# Shaping a minibinder against a clostridial DUF4194 protein

The starting design was a 76-residue minibinder whose three helices lay against a DUF4194 domain-containing protein from Clostridia.

Target sequence: MTAYTTEEIKISNKIFYYLLKHGELKEDTEELYKSYSENENVTELVKGLGGASECYVNKYGGVVYLIPKEDNDFIGYSKGELKKALCKSGANDKDYYLSQFVILTLLVEFYNSQSVSSKSREYIKVGEFLNIITDRLKDGIERSANNAEGGIAFENILERFEALKSSDTKSTSKTTKEGFINTILDFLDSQGLIYYIKSDDMIKTTKKLDNFMDWNLLNKNNYNRVLKALGEDVNE

Starting binder: MSSSDYSESKLEFLEEIKEQAKPFGLELDDEDEELFVEFFDLFFDDDSDDDEDGEINYEVLVAAMILLLALEKGRR

The two are predicted to dock like this:
Amino acid sequence: MTAYTTEEIKISNKIFYYLLKHGELKEDTEELYKSYSENENVTELVKGLGGASECYVNKYGGVVYLIPKEDNDFIGYSKGELKKALCKSGANDKDYYLSQFVILTLLVEFYNSQSVSSKSREYIKVGEFLNIITDRLKDGIERSANNAEGGIAFENILERFEALKSSDTKSTSKTTKEGFINTILDFLDSQGLIYYIKSDDMIKTTKKLDNFMDWNLLNKNNYNRVLKALGEDVNE
Amino acid sequence: MSSSDYSESKLEFLEEIKEQAKPFGLELDDEDEELFVEFFDLFFDDDSDDDEDGEINYEVLVAAMILLLALEKGRR
Repeated sequence: MTAYTTEEIKISNKIFYYLLKHGELKEDTEELYKSYSENENVTELVKGLGGASECYVNKYGGVVYLIPKEDNDFIGYSKGELKKALCKSGANDKDYYLSQFVILTLLVEFYNSQSVSSKSREYIKVGEFLNIITDRLKDGIERSANNAEGGIAFENILERFEALKSSDTKSTSKTTKEGFINTILDFLDSQGLIYYIKSDDMIKTTKKLDNFMDWNLLNKNNYNRVLKALGEDVNE
Repeated sequence: MSSSDYSESKLEFLEEIKEQAKPFGLELDDEDEELFVEFFDLFFDDDSDDDEDGEINYEVLVAAMILLLALEKGRR
């Protein structure tokens, strides 16, 4: 263990406070980001503060993230809180399962690339997104018919989707397919994961979402190269 | 349903999710595992002989599942 300077300790505390407040530290916050990125002692101190505070601190794609550990109730959502955020009040398990299916469909549609590049398209129109969800459900019905048993989650998803009304307008009613999707998109926008551009009925990904997906898509290759250097097994 | 009831491909899928979720401090409970196995069946079928364009990239599906799990611990 090397001795840390007073200045390294001071800026590490500033960085961690910034992360507590904002959840992420981008390159455009130049002083703090450079200190984290260019000074290994600062990196160590900030990661240690995270560990002591039941959080992980990781850098990817020009952003330093603060990620709560599973038992950190202070920062994260419970499943009940998430259900309300995605589906509005009165949500049940069927609403939650459908919301997860909708989100998964969106992610797969943006990032289903046959190459190592992370993203397959730049934007999705909301009307197109509803068609994509519908097509995936048709595929699920076909696959369910080929298997002798359907899963409980799929039955709940299908039942909930079919109970939602179709609308020719930009409905915000929780009883329409369009309104159900709108609530989910509002949530994802509030989390900084998408830009939901209501005037154009358009969905775009954010750098935060792109970085998260790139990290996980490339993790296997980068992980192997880093682990060969030894001393990086703490993540295991 | 327990992990001992899952096929080898589903067990491998769950293990990959658990492995890639570690840097984020994320763990799957039994409900998460059950849901993710069913989503695996809906989005990815390794028993299919069809070589159709538009097959879901396995690594994309794993990354998406980790995002779904991370939403429970999202920063406000």

Binder helices 2 and 3 covered a hydrophobic surface around target F101, L104 and L107, while helix 1 reached target W215. Binder D29, E31, D32 and E72 formed salt bridges with target K79. All structures and outcomes here were predicted rather than measured, and real binding may differ.

## Helix 1 and the central hydrophobic surface

The first variant changed F to A at position 24 and L to Q at position 68, and the calculation disfavored it. Binder F24 had rested against target I67, F212 and W215, whereas alanine only grazed Y56. Binder Q68 hydrogen-bonded to the backbone of target Q100 but gave up leucine's contacts with I103 and L104. Either loss of nonpolar contact could explain the result.

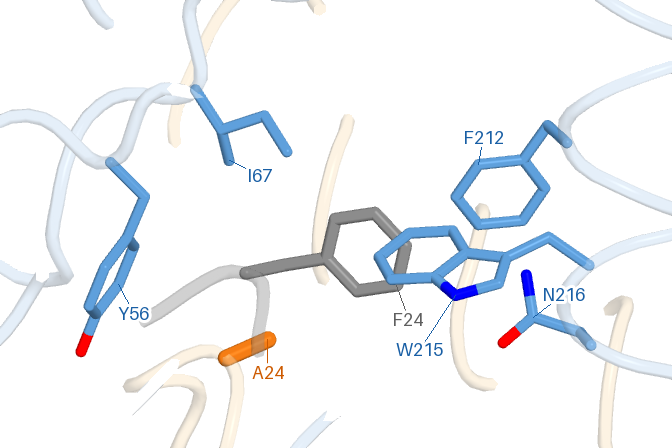
F to A at position 24, with the old side chain gray, the new one orange, and target residues including I67, F212 and W215 blue. In every panel, a dashed line is a polar contact in that particular model; the text counts only contacts that most of the models share.

Changing E to A at position 16 was favored, making this variant the incumbent, the best design so far. Neither side chain touched the target consistently. Binder Q20 gained a hydrogen bond to the backbone of target N216 while other contacts lapsed, so the contacts offered no clear explanation.

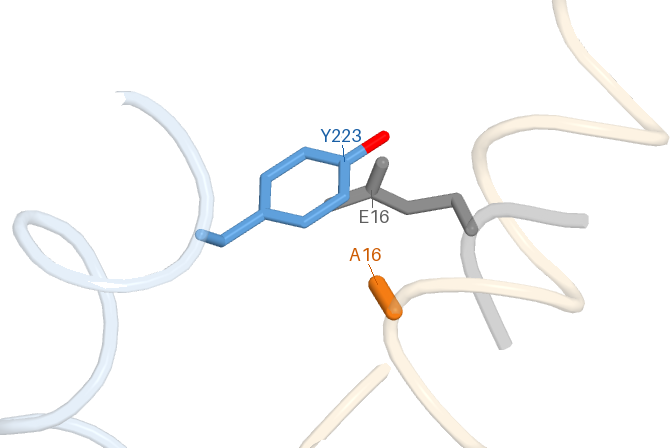
E to A at position 16, with target Y223.

Next came L to F at position 71 with E to R at position 72, a pair that was favored and kept. The binder shifted, and its F71 settled among target I103, F187, L188 and L193. Position 72 exchanged a salt bridge with target K79 for a hydrogen bond to Q100, and binder D29 and D32 also lost their bridges. Neither mutation could be credited alone.

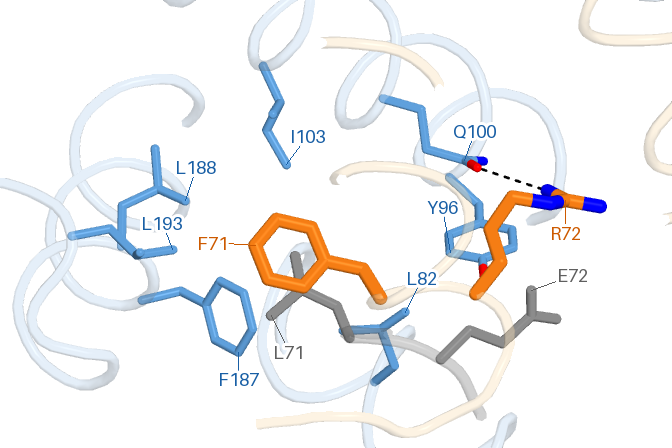
L to F at position 71 and E to R at position 72, with target Q100, I103, F187, L188 and L193.

Combining F to L at position 43 with L to Y at position 61 was strongly disfavored. Binder F43 had spanned target F101, L104, T105, V108 and R136, but leucine reached only F101 and L104. Binder Y61 leaned on target V108, the pose moved, and binder I56 and N57 lost contacts. Removing one ring may have left a gap, while adding the other may have displaced the loop.

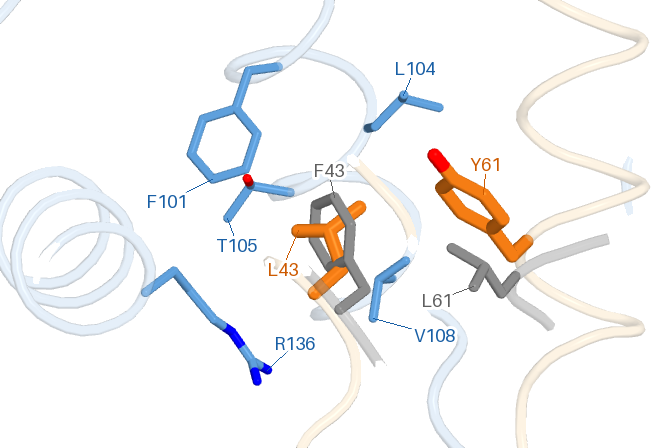
F to L at position 43 and L to Y at position 61, with target F101, L104, T105, V108 and R136.

## Helix 2 and its surroundings

A variant with D to F at position 45 and E to V at position 55 was disfavored. Binder F45 lay against target R143, and V55 preserved the backbone hydrogen bond to target N112. Hydrophobic side chains may have suited this acidic loop poorly, though contacts with target Q100 were also lost elsewhere.

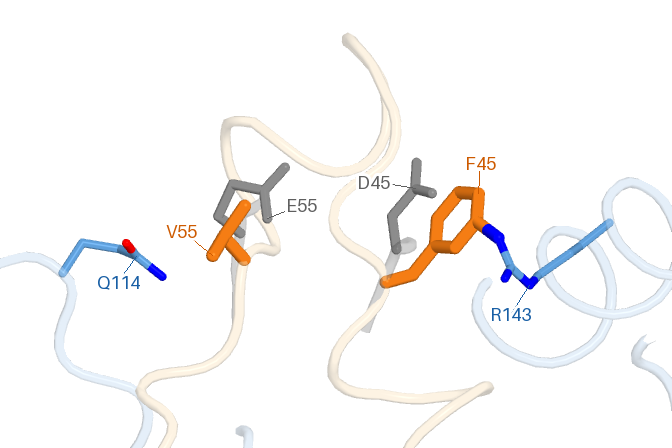
E to V at position 55 and D to F at position 45, with target Q114 and R143.

F to L at position 39, together with F back to L at position 71, was favored and became the incumbent. Binder L39 kept target F101 and L104 but released Q100 and I157, while binder L71 left the F187 pocket for target L82. Binder D29 and D32 regained their salt bridges with target K79. The smaller side chains may have allowed a better overall fit.

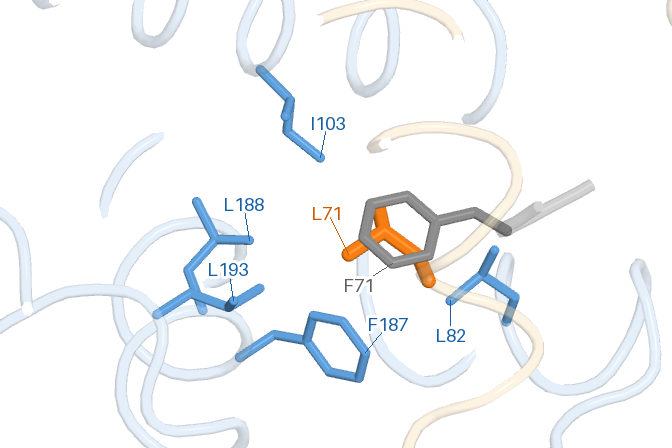
F to L at position 71, with target L82, I103, F187, L188 and L193.

The pairing of E to G at position 38 with A to Q at position 70 was favored and carried forward. Binder E38 had contacted target G151 and A153, whereas glycine only brushed F154. Binder Q70 replaced alanine's contact with target F212 by a hydrogen bond to N216, and binder Y6, S7 and K10 engaged target E149. These additions plausibly helped, although the mutations were not separated.

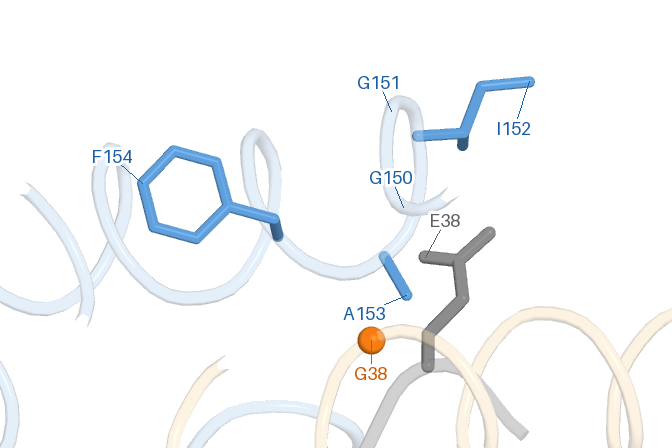
E to G at position 38, with target G150 through F154.

On its own, L to E at position 35 was disfavored by the calculation. Leucine had lain against target Y97 and Q100. Glutamate kept Y97, adding a backbone hydrogen bond to it, but lost Q100, and the binder's N-terminal contacts with target E149 disappeared. This site probably preferred a nonpolar side chain to a charge.

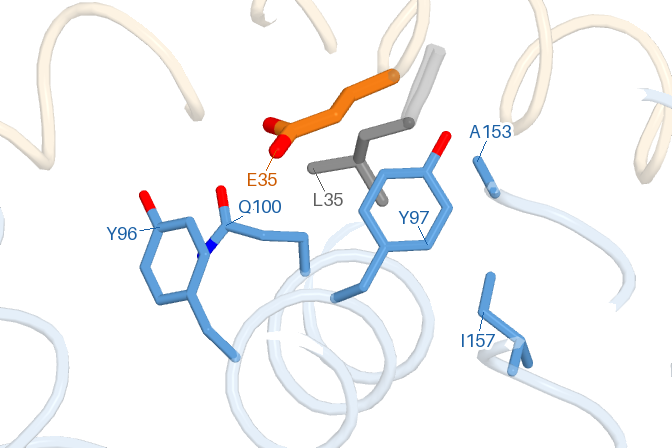
L to E at position 35, with target Y96, Y97 and Q100.

When L to E at position 35 was joined by L to F at position 71, the variant was heavily disfavored. Binder E35 bridged to target K79, while D29 lost its own bridge there. Binder F71 extended beyond target L82 to F187, L188 and L193. Since this variant fared worse than E35 alone, the ring appeared costly in this background despite its wider contacts.

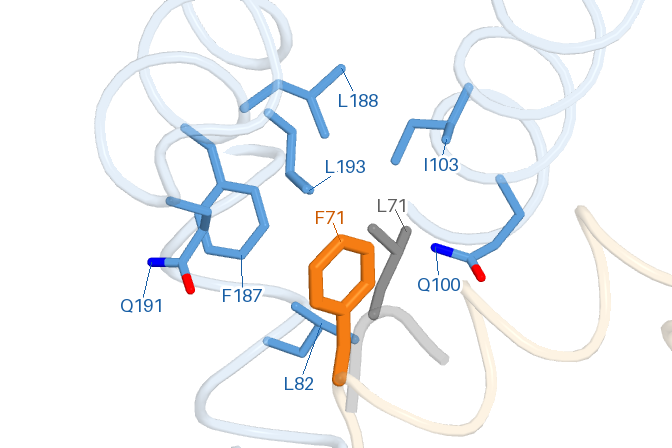
L to F at position 71, with target L82, F187, L188 and L193.

## Helix 3 and the interface rim

The calculation was indifferent to Q to M at position 20 combined with V to K at position 60, so the incumbent stayed. Binder M20 reached target K220, where glutamine had only skimmed the nearby surface. Binder K60 traded valine's contacts with target Y111 and N112 for S113 and L217, apparently an even exchange.

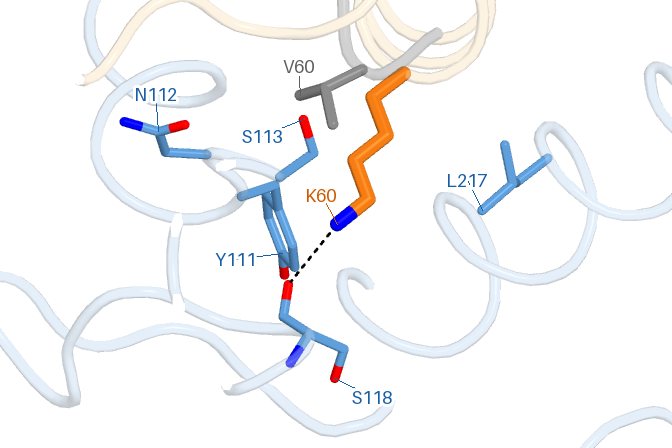
V to K at position 60, with target Y111, N112, S113 and L217.

L to I at position 35 with R to W at position 75 made little difference and was not retained. Isoleucine preserved the contacts with target Y97 and Q100, consistent with a nonpolar preference. Binder W75 lost arginine's hydrogen bonds to the backbone of target L20 and K21, but met I67 and bonded to the P68 backbone, perhaps compensating.

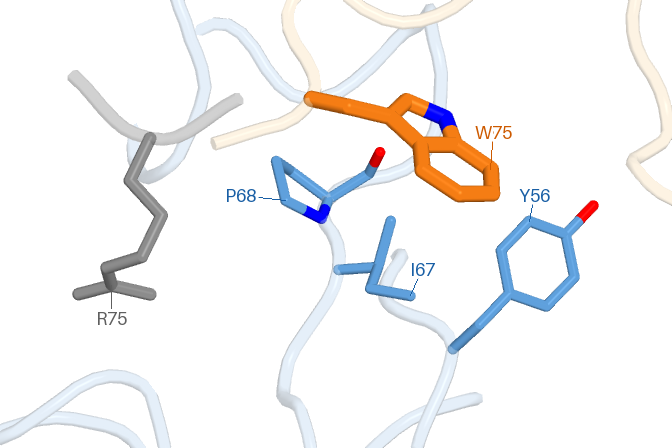
R to W at position 75, with the old binder overlaid on the new pose beside target Y56, I67 and P68.

Changing L to A at position 61 and L to V at position 68 was disfavored. Binder L61 had contacted target L104, and binder L68 had covered target Q100, I103 and L104. The shorter replacements hardly reached this surface, suggesting that leucine's length mattered at one or both positions.

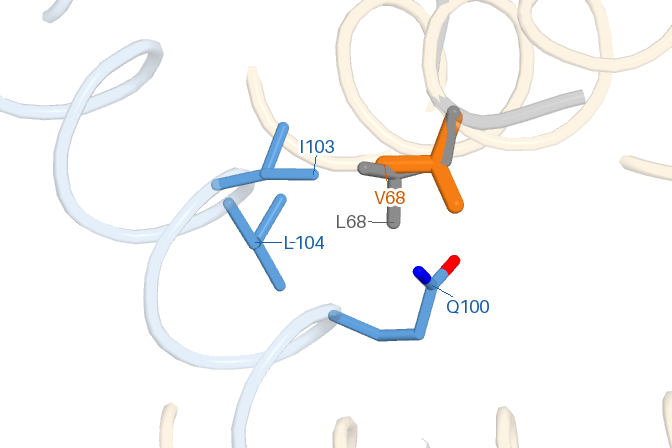
L to V at position 68, with target Q100, I103 and L104.

Tested alone, Q to M at position 20 was neither favored nor disfavored. Methionine made fuller contact than glutamine, lying against target N219 and K220, but this brought no predicted advantage and the incumbent remained.

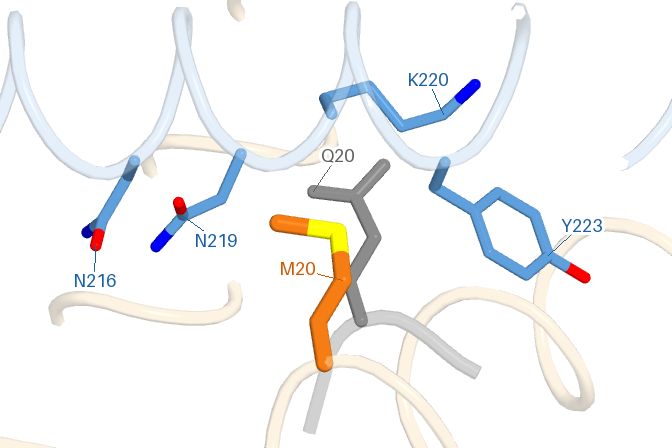
Q to M at position 20, with target N216, N219, K220 and Y223.

A variant carrying Y to F at position 6 and N to L at position 57 came out about level and was set aside. Binder F6 lost tyrosine's contact with target E149. Binder L57 rested against target N112 in place of a backbone hydrogen bond. Neither original interaction seemed essential.

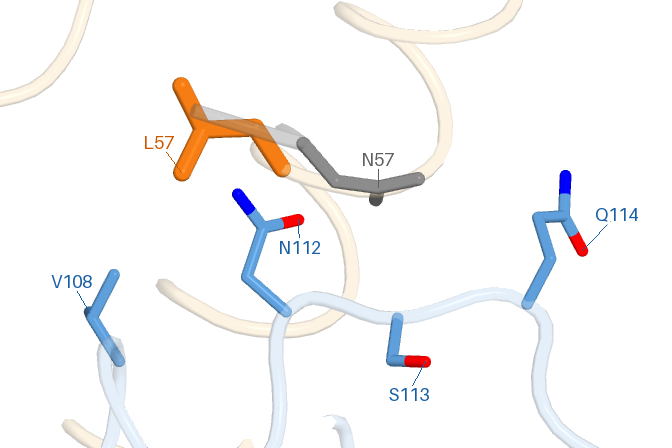
N to L at position 57, with target V108, N112, S113 and Q114.

By itself, V to K at position 60 left the prediction essentially unchanged and was not adopted. Where valine had sat against target Y111 and N112, lysine hydrogen-bonded to the Y111 backbone and touched L217. Its long, flexible chain probably let the site accommodate the charge.

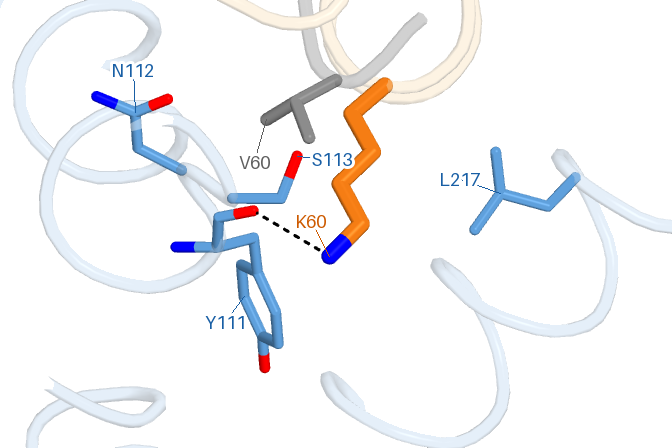
V to K at position 60, beside target Y111, N112, S113 and L217.

## The whole interface

The best design came from the seventh variant and was strongly favored over the start. It carried E to A at position 16, E to G at position 38, F to L at position 39, A to Q at position 70 and E to R at position 72, and its interface was predicted with confidence.

Final binder: MSSSDYSESKLEFLEAIKEQAKPFGLELDDEDEELFVGLFDLFFDDDSDDDEDGEINYEVLVAAMILLLQLRKGRR

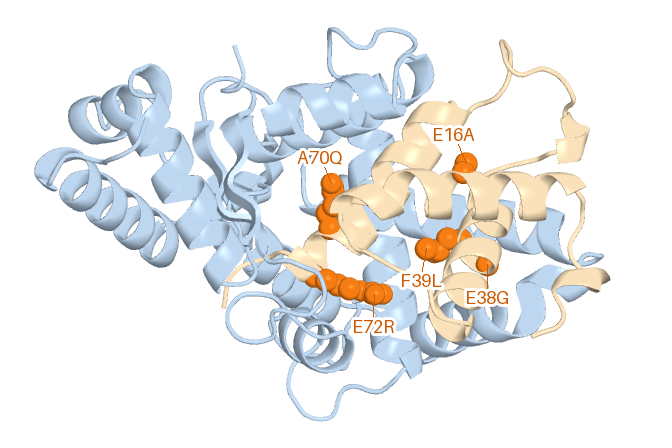
The final complex, with the target pale blue, the binder pale orange and side chains differing from the start as orange spheres.

The predictions favored a hydrophobic binder core over target F101, I103, L104 and V108, with phenylalanine at position 43 and leucines at 39, 61 and 68. Binder position 35 suited leucine or isoleucine beside target Y97. Around that core, the preferred design placed acidic D29, E31 and D32 at target K79, Q70 at target N216, and L71 at target L82. Binder positions 6, 20, 57, 60 and 75 tolerated the alternatives tried.

The calculations argued against glutamate at binder position 35, especially alongside phenylalanine at 71. With less certainty, because the mutations came in pairs, they also discouraged shrinking F24, F43, L61 or L68, placing tyrosine at 61 or glutamine at 68, and making loop positions 45 and 55 hydrophobic.